Student: Which surface of the target does the binder cover?

Tutor: The target is a DUF7344 domain-containing protein from Halobacteria. The binder, a nanobody, covers a helix end, the following loop and strand, and part of another helix. All structures and binding effects here are computed, not measured.

Student: The target sequence is: MQDADIWQSVSKALGDKTRRRVLVALLELPNPDDTLSVPEDVDAGDRDETALETALYHNHLPLLEQAGYIRWDRDAGRVGVGDAFEEIRPVLRLLHDNRADLPDDWV

The starting nanobody, numbered sequentially rather than by an antibody scheme, is: EVQLVESGGGLVQPGRSLTLSCAASGFNFDIDQMGWYRQAPGKQRELVAAIGEYMRIHADSVKGRFTISRDNAKNSIYLQMNSLRPEDTALYYCAARNLSEPYYYWGQGTQVTVSS

Here is the predicted structure of the unmutated complex.
């Protein structure tokens, strides 16, 4: 059985700036059991926080959860690393370590 | 030589405010994450707040009262501590790391004592 779907899943997760910000924030957490409070702990940039919260809950967090990259406690509003996060971590690390070579808006 | 230097601790009355500062020097590489930890007498060291490029978290016990911030130009972080309580009394440590390394760099700590 081929593992080709891992690259498709990783590519899809990385296809959106908001999802990239969530994933890098998770990479930066001090301990693996720490969690982000959403939307508060996700950098909104110039966006309205209400608009960010809607996009996270409706679109981005469900996508990342389905791929297994996050664990999402919807009632508590908390997001942590998921069981499959180790599949995307090496790619995130590579991008982060080389971010000077990436487009300015990669996150 | 890598150094983290904390300042701003002291003795204050409950309800008052303090600002802690931590300046990092001697690093040849980007500091990916910095944070404030504290250790009260007889207790384990615990995370107070951490900040990265796209991450900022606070321990539940200090949310709404303490705010971590960073000045990238100075390689410094700050902890604004409002509404201080006696249970915030502790030695406060600055910590820093690069995500590619398994260990943290630690400062010497600055004492915060909240007493009437």
């Amino acid at each position: 059985m081929q593992d080709a779907d891992i690259w498709q899943s990783v590519s899809k997760a990385l296809g959106d700036k908001t999802r990239r910000r969530v994933l890098v924030a998770l990479l930066e957490l001090p301990n693996p059991d720490d969690t982000l409070s959403v939307p508060e702990d996700v950098d909104a940039g110039d966006r309205d926080e209400t608009a960010l919260e809607t996009a996270l809950y409706h679109n981005h967090l469900p996508l990342l959860e389905q791929a297994g990259y996050i664990r999402w406690d919807r009632d508590a509003g908390r997001v942590g690393v998921g069981d499959a996060f180790e599949e995307i971590r090496p790619v995130l690390r590579l991008l982060h370590d080389n971010r000077a070579d990436l487009p300015d808006d990669w996150v | 030589e890598v150094q983290l230097v904390e300042s701003g601790g002291g003795l204050v009355q409950p309800g008052r405010s303090l600002t802690l500062s931590c300046a990092a020097s001697g690093f040849n590489f980007d500091i990916d994450q910095m944070g404030w930890y504290r250790q009260a007498p007889g207790k384990q060291r615990e995370l107070v707040a951490a900040i990265g490029e796209y991450m900022r978290i606070h321990a539940d016990s200090v949310k709404g009262r303490f705010t971590i911030s960073r000045d990238n130009a100075k390689n410094s972080i700050y902890l604004q501590m409002n509404s201080l309580r006696p249970e915030d009394t502790a030695l406060y440590y600055c910590a820093a790391r690069n995500l590619s390394e398994p260990y943290y760099y630690w400062g010497q700590g600055t004492q915060v004592t909240v007493s009437s």

Binder Asp32 touches target His96, Glu53 pairs with target Arg99, Ile57 lies against target Leu29, Pro30 and Asp34, and Tyr104 hydrogen-bonds to Pro30's backbone. Does binding get worse or better with D32A+E53D+I57Y+Y104W?

Tutor: Worse, the prediction says. Binder Asp53 keeps the salt bridge, Tyr57 hydrogen-bonds to Asp34 and Trp104 touches Pro30, but Ala32 loses His96. No single mutation can be blamed, and the starting design remains the current lead.

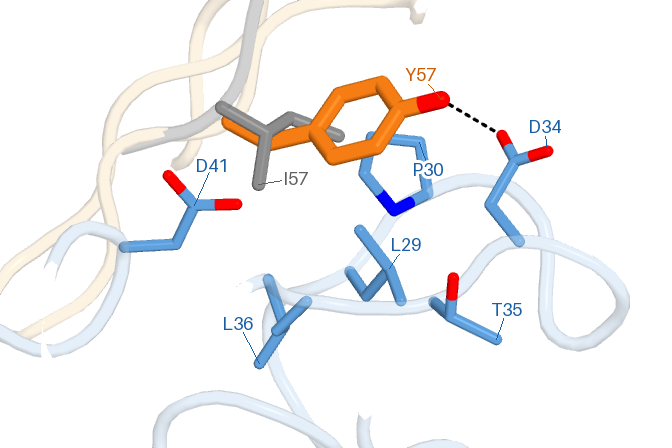
I57Y is shown near target Leu29, Pro30 and Asp34, with the old side chain gray, the new orange and target residues blue. In every panel, a dashed line is a polar contact in that particular model; some don't hold up in repeat predictions, and the text doesn't count them.

Student: Gly52, in the binder's CDR2 loop, grazes target Glu28. Can I order G52A without worrying about losing binding?

Tutor: Yes, predicted binding improves, making this the current lead. Ala52 and binder Tyr54 now rest against Glu28, although binder Asp30 and Asp32 lose contacts. The added methyl probably fills a small gap.

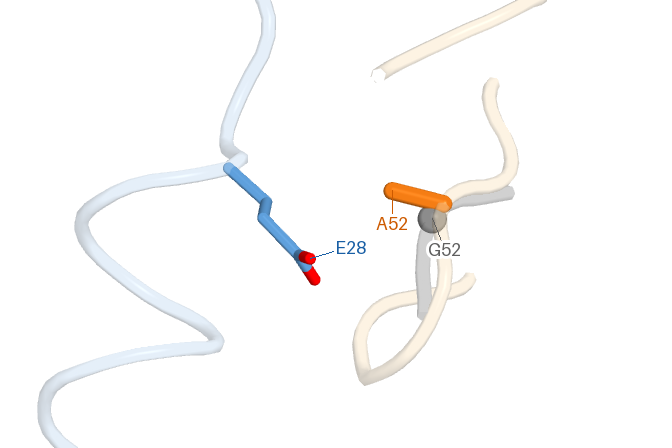
G52A is shown beside target Glu28.

Student: Binder Met55 in CDR2 lies against target Ala25, Glu28 and Leu29. Which direction does affinity move with M55H?

Tutor: Sharply downward, as modelled. His55 adds a hydrogen bond to Glu28 but stays packed only against Ala25. A rigid, polar ring seems to fit this patch less well than flexible methionine.

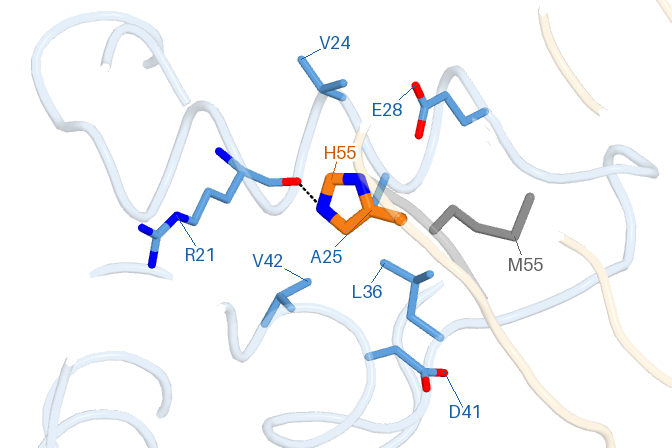
M55H is shown near target Ala25, Glu28 and Leu36.

Student: Binder Ala52 rests on target Glu28. Does A52R, in your opinion, push affinity up or down?

Tutor: Far down, by prediction. No reliable binding arrangement emerges, presumably because arginine overfills a space that suits a methyl.

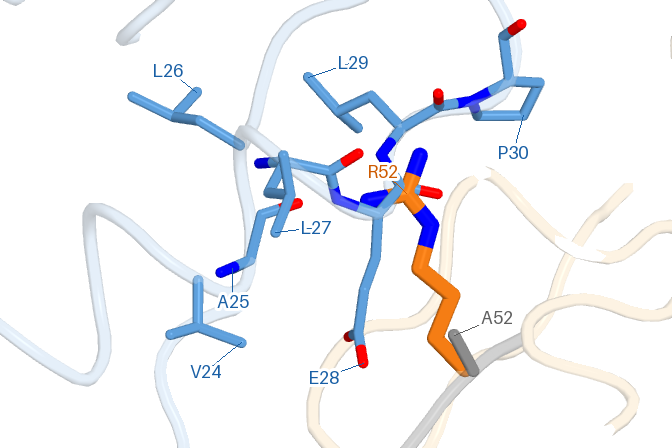
A52R is overlaid on the earlier pose near target Leu27, Glu28 and Leu29.

Student: In the binder, Phe29 has no steady contact, Gln33 bonds to target Glu28's backbone, Glu53 pairs with target Arg99, and Tyr54 touches target Val24, Glu28 and Val107. Will F29V+Q33T+E53I+Y54G engage the target more strongly?

Tutor: No, much less strongly in the model. Thr33 keeps the bond and Ile53 touches Arg99, but Gly54 retains only a backbone bond to Glu28. Losing the ring is a plausible cause, though this variant doesn't isolate it.

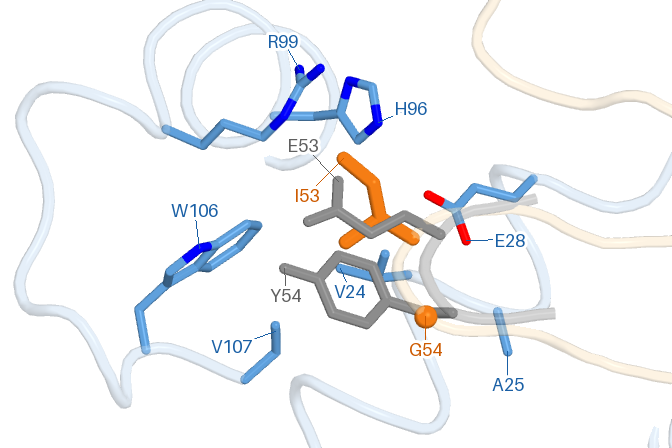
Y54G and E53I are shown near target Val24, Glu28, Arg99 and Val107.

Student: Binder Met55 still touches target Ala25, Glu28 and Leu29. Does M55I leave binding intact?

Tutor: No, it impairs predicted binding. Ile55 keeps those partners, but binder Ile57 loses target Leu29 and Asp34, as it does with M55H. The branched side chain may unsettle nearby packing.

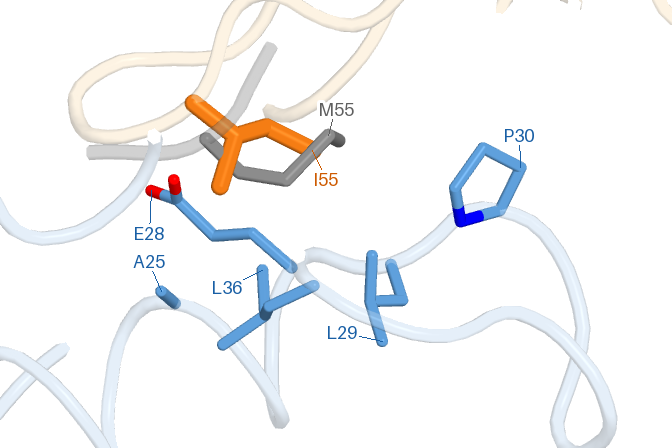
M55I is shown near target Ala25, Glu28 and Leu29.

Student: Binder Tyr104 in CDR3 bonds to target Pro30's backbone. Is binding worse or better with Y104D?

Tutor: Neither, as computed. Asp104 has no lasting contact, so that bond seems dispensable. The current lead stays.

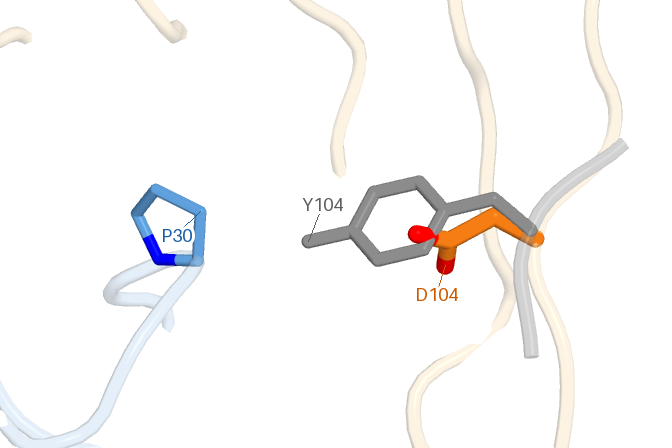
Y104D is shown beside target Pro30.

Student: Binder Glu53 in CDR2 pairs with target Arg99 but sits near target Glu28. Can I order E53I without losing binding?

Tutor: Yes, binding is expected to improve, and E53I joins G52A in the current lead. Ile53's backbone bonds to Glu28, and binder Tyr54 gains a hydrogen bond to target Trp106. Relieving repulsion between the glutamates may outweigh the lost salt bridge.

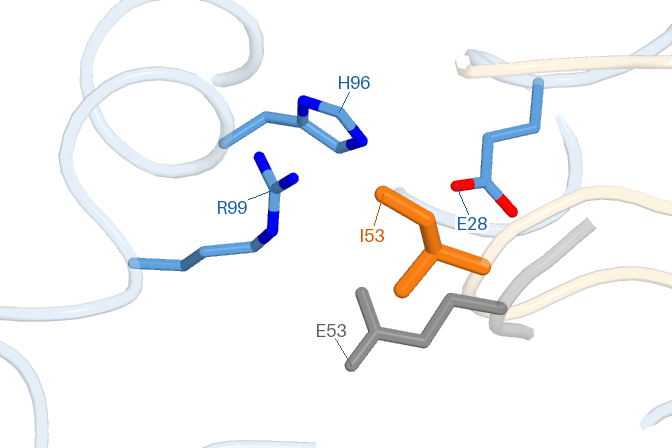
E53I is shown near target Glu28, His96 and Arg99.

Student: Binder Arg56 in CDR2 only brushes target Asp41. Which way does affinity move with R56D?

Tutor: Steeply downward in the prediction, with no trustworthy pose. So faint a contact hardly explains that, though aspartate may be repelled by this acidic target.

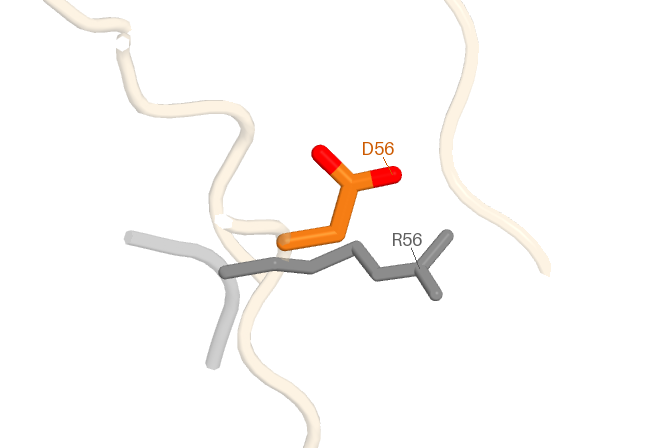
R56D is shown with no target residue close enough to draw.

Student: Binder Ala52 and Met55 touch target Glu28, Tyr54 spans target Val24, His96, Arg99, Trp106 and Val107, and Ser100 bonds to target Arg93. Does A52N+Y54N+M55Y+S100Y push affinity up or down?

Tutor: Down, as modelled, and the binder docks differently. Tyr55 reaches target Arg21 and Val42, but Asn52 only skims Glu28, Asn54 keeps just Val107, and Tyr100 loses Arg93. The reshaped CDR2 may no longer suit the original seat.

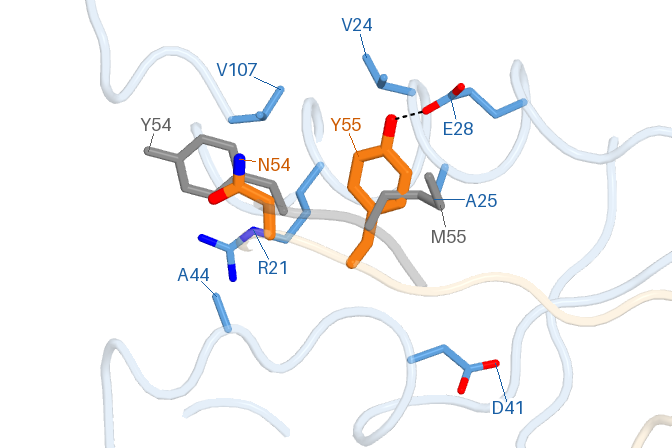
M55Y and Y54N are shown near target Arg21, Glu28 and Val107, with the old binder overlaid on the new pose.

Student: Given binder Arg56's faint contact with target Asp41, will R56K engage the target more strongly?

Tutor: No, about as strongly by prediction, so arginine stays. Lys56 also brushes Asp41. Together with R56D, this suggests that charge matters here more than shape.

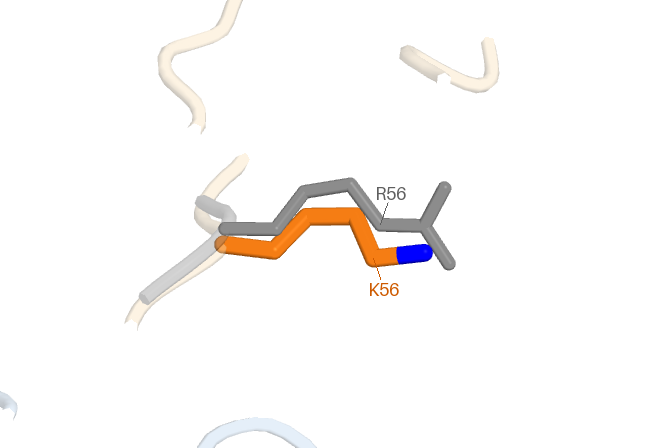
R56K is shown with no target residue in drawing range.

Student: Binder Tyr104 still bonds to target Pro30. Does Y104I leave binding intact?

Tutor: Yes, predicted binding is essentially untouched. Ile104 makes no stable contact, again suggesting that the bond matters little. The current lead is unchanged.

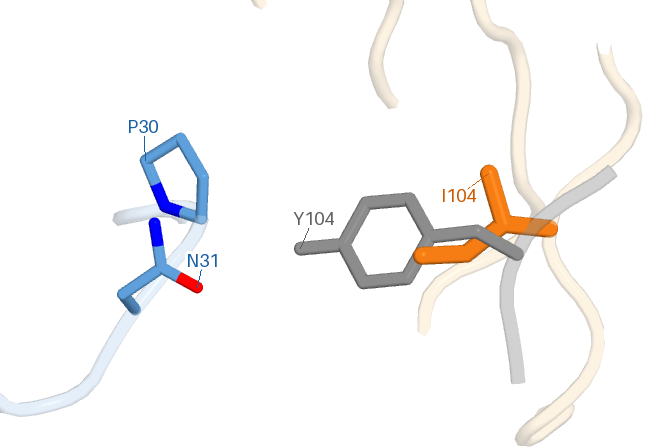
Y104I is shown near target Pro30 and Asn31.

Student: Binder Ile53, Tyr54 and Met55 all bond to target Glu28 through their backbones, and binder Leu99 leans on it. Does binding get worse or better with I53T+Y54P+M55L+L99T?

Tutor: Far worse, the model suggests, and it finds no convincing pose. Proline removes both the aromatic ring and a backbone hydrogen-bond donor, although the other mutations may contribute.

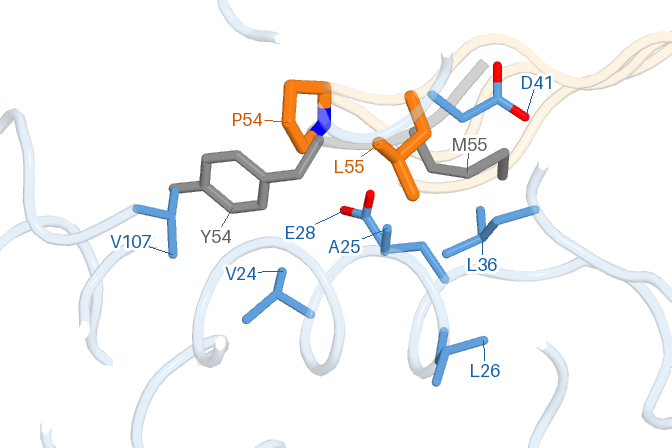
Y54P and M55L are overlaid on the earlier pose near target Val24, Ala25 and Glu28.

Student: Binder Ala50 and Ile57 touch target Pro30, binder Arg97 grazes it, and Leu99 contacts target Glu28 and Arg93. Can I order A50W+I57G+R97M+L99W without losing binding?

Tutor: No, expected binding drops greatly. Both tryptophans find contacts, but Gly57 and Met97 hold none, and binder Ser100 loses its bond to Arg93. Added bulk apparently cannot replace the existing fit.

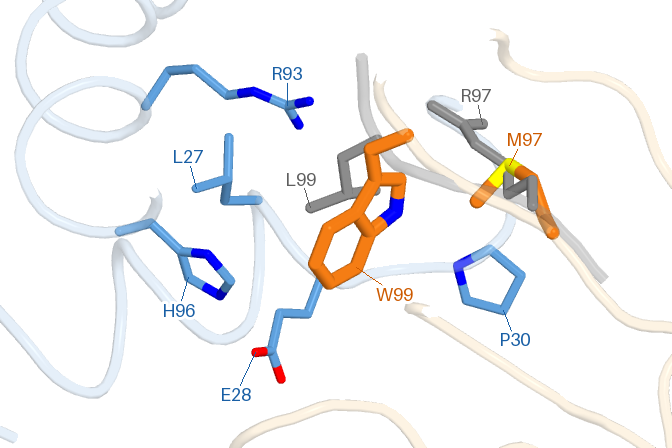
L99W and R97M are shown near target Glu28, Pro30, Arg93 and His96.

Student: Binder Ser100 in CDR3 hydrogen-bonds to target Arg93. Where does affinity move with S100A?

Tutor: Nowhere; predicted affinity stays put, and serine is kept. Ala100 scarcely reaches Arg93, so the bond seems to add little.

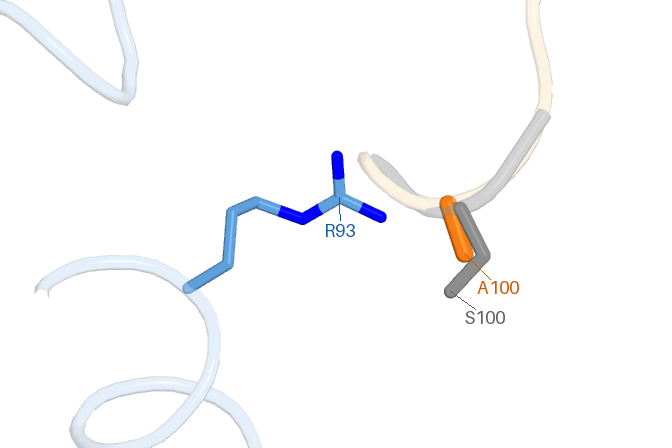
S100A is shown beside target Arg93.

Student: In CDR1, Asp32 skims target His96 and Arg99, and Gln33 contacts target Glu28 and Pro30. In CDR3, Glu101 has no steady partner and Tyr104 bonds to Pro30. Does D32Q+Q33T+E101T+Y104Q push affinity up or down?

Tutor: Up, as computed, and all four enter the current lead. Thr33 keeps both contacts, while Gln104 only brushes the target. Binder Arg97 gains bonds to the backbones of target Leu29 and Pro30, and binder Tyr37 to target Asn31, though Ile57 loses some packing. Those bonds, or shedding two negative charges, may help, but no mutation earns individual credit.

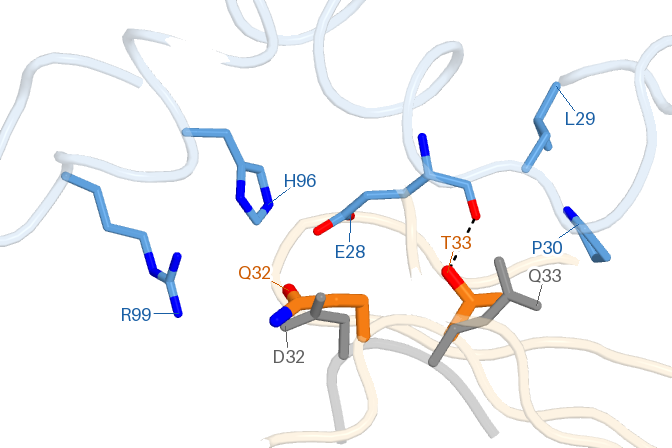
Q33T and D32Q are shown near target Glu28, Pro30, His96 and Arg99.

Student: Binder Tyr54 nestles among target Val24, Glu28, His96, Arg99, Trp106 and Val107. Will Y54N engage the target more strongly?

Tutor: No, far less strongly, by prediction. Asn54 keeps only Val24 and Glu28, adding a hydrogen bond to the latter, while binder Ile53 loses its own. Asparagine is probably too small to bridge this pocket.

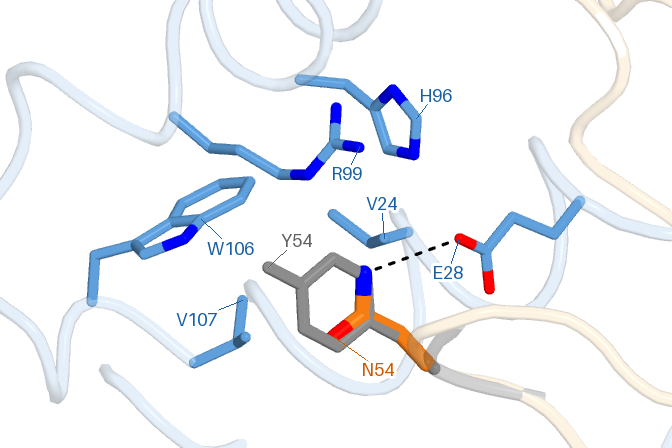
Y54N is shown near target Val24, Glu28, Trp106 and Val107.

Student: Which design comes out best overall?

Tutor: The one carrying D32Q+Q33T+G52A+E53I+E101T+Y104Q, predicted to bind far better than the start. Its sequence is: EVQLVESGGGLVQPGRSLTLSCAASGFNFDIQTMGWYRQAPGKQRELVAAIAIYMRIHADSVKGRFTISRDNAKNSIYLQMNSLRPEDTALYYCAARNLSTPYQYWGQGTQVTVSS

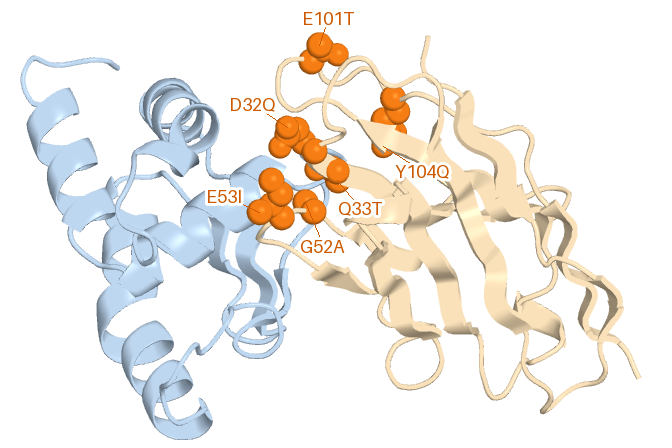
The final complex shows the target in pale blue, the binder in pale orange and the mutated side chains as orange spheres.

Student: What does this target want from a binder?

Tutor: The predictions favor a CDR2 wrapped around target Glu28, with backbone hydrogen bonds from binder positions 53 to 55. They prefer small alanine at 52, uncharged isoleucine at 53, aromatic tyrosine at 54, flexible methionine at 55 and a positive charge at 56. Around that core, binder Thr33, Leu47 and Ala50 cradle target Pro30, binder Arg97 bonds to the neighboring target backbone, and binder Leu99 touches target Leu27, Arg93 and His96. Binder positions 100 and 104 tolerate the substitutions tried.

They argue against bulk at 52, acids at 53 or 56, removing the ring at 54, and rigid or branched replacements at 55.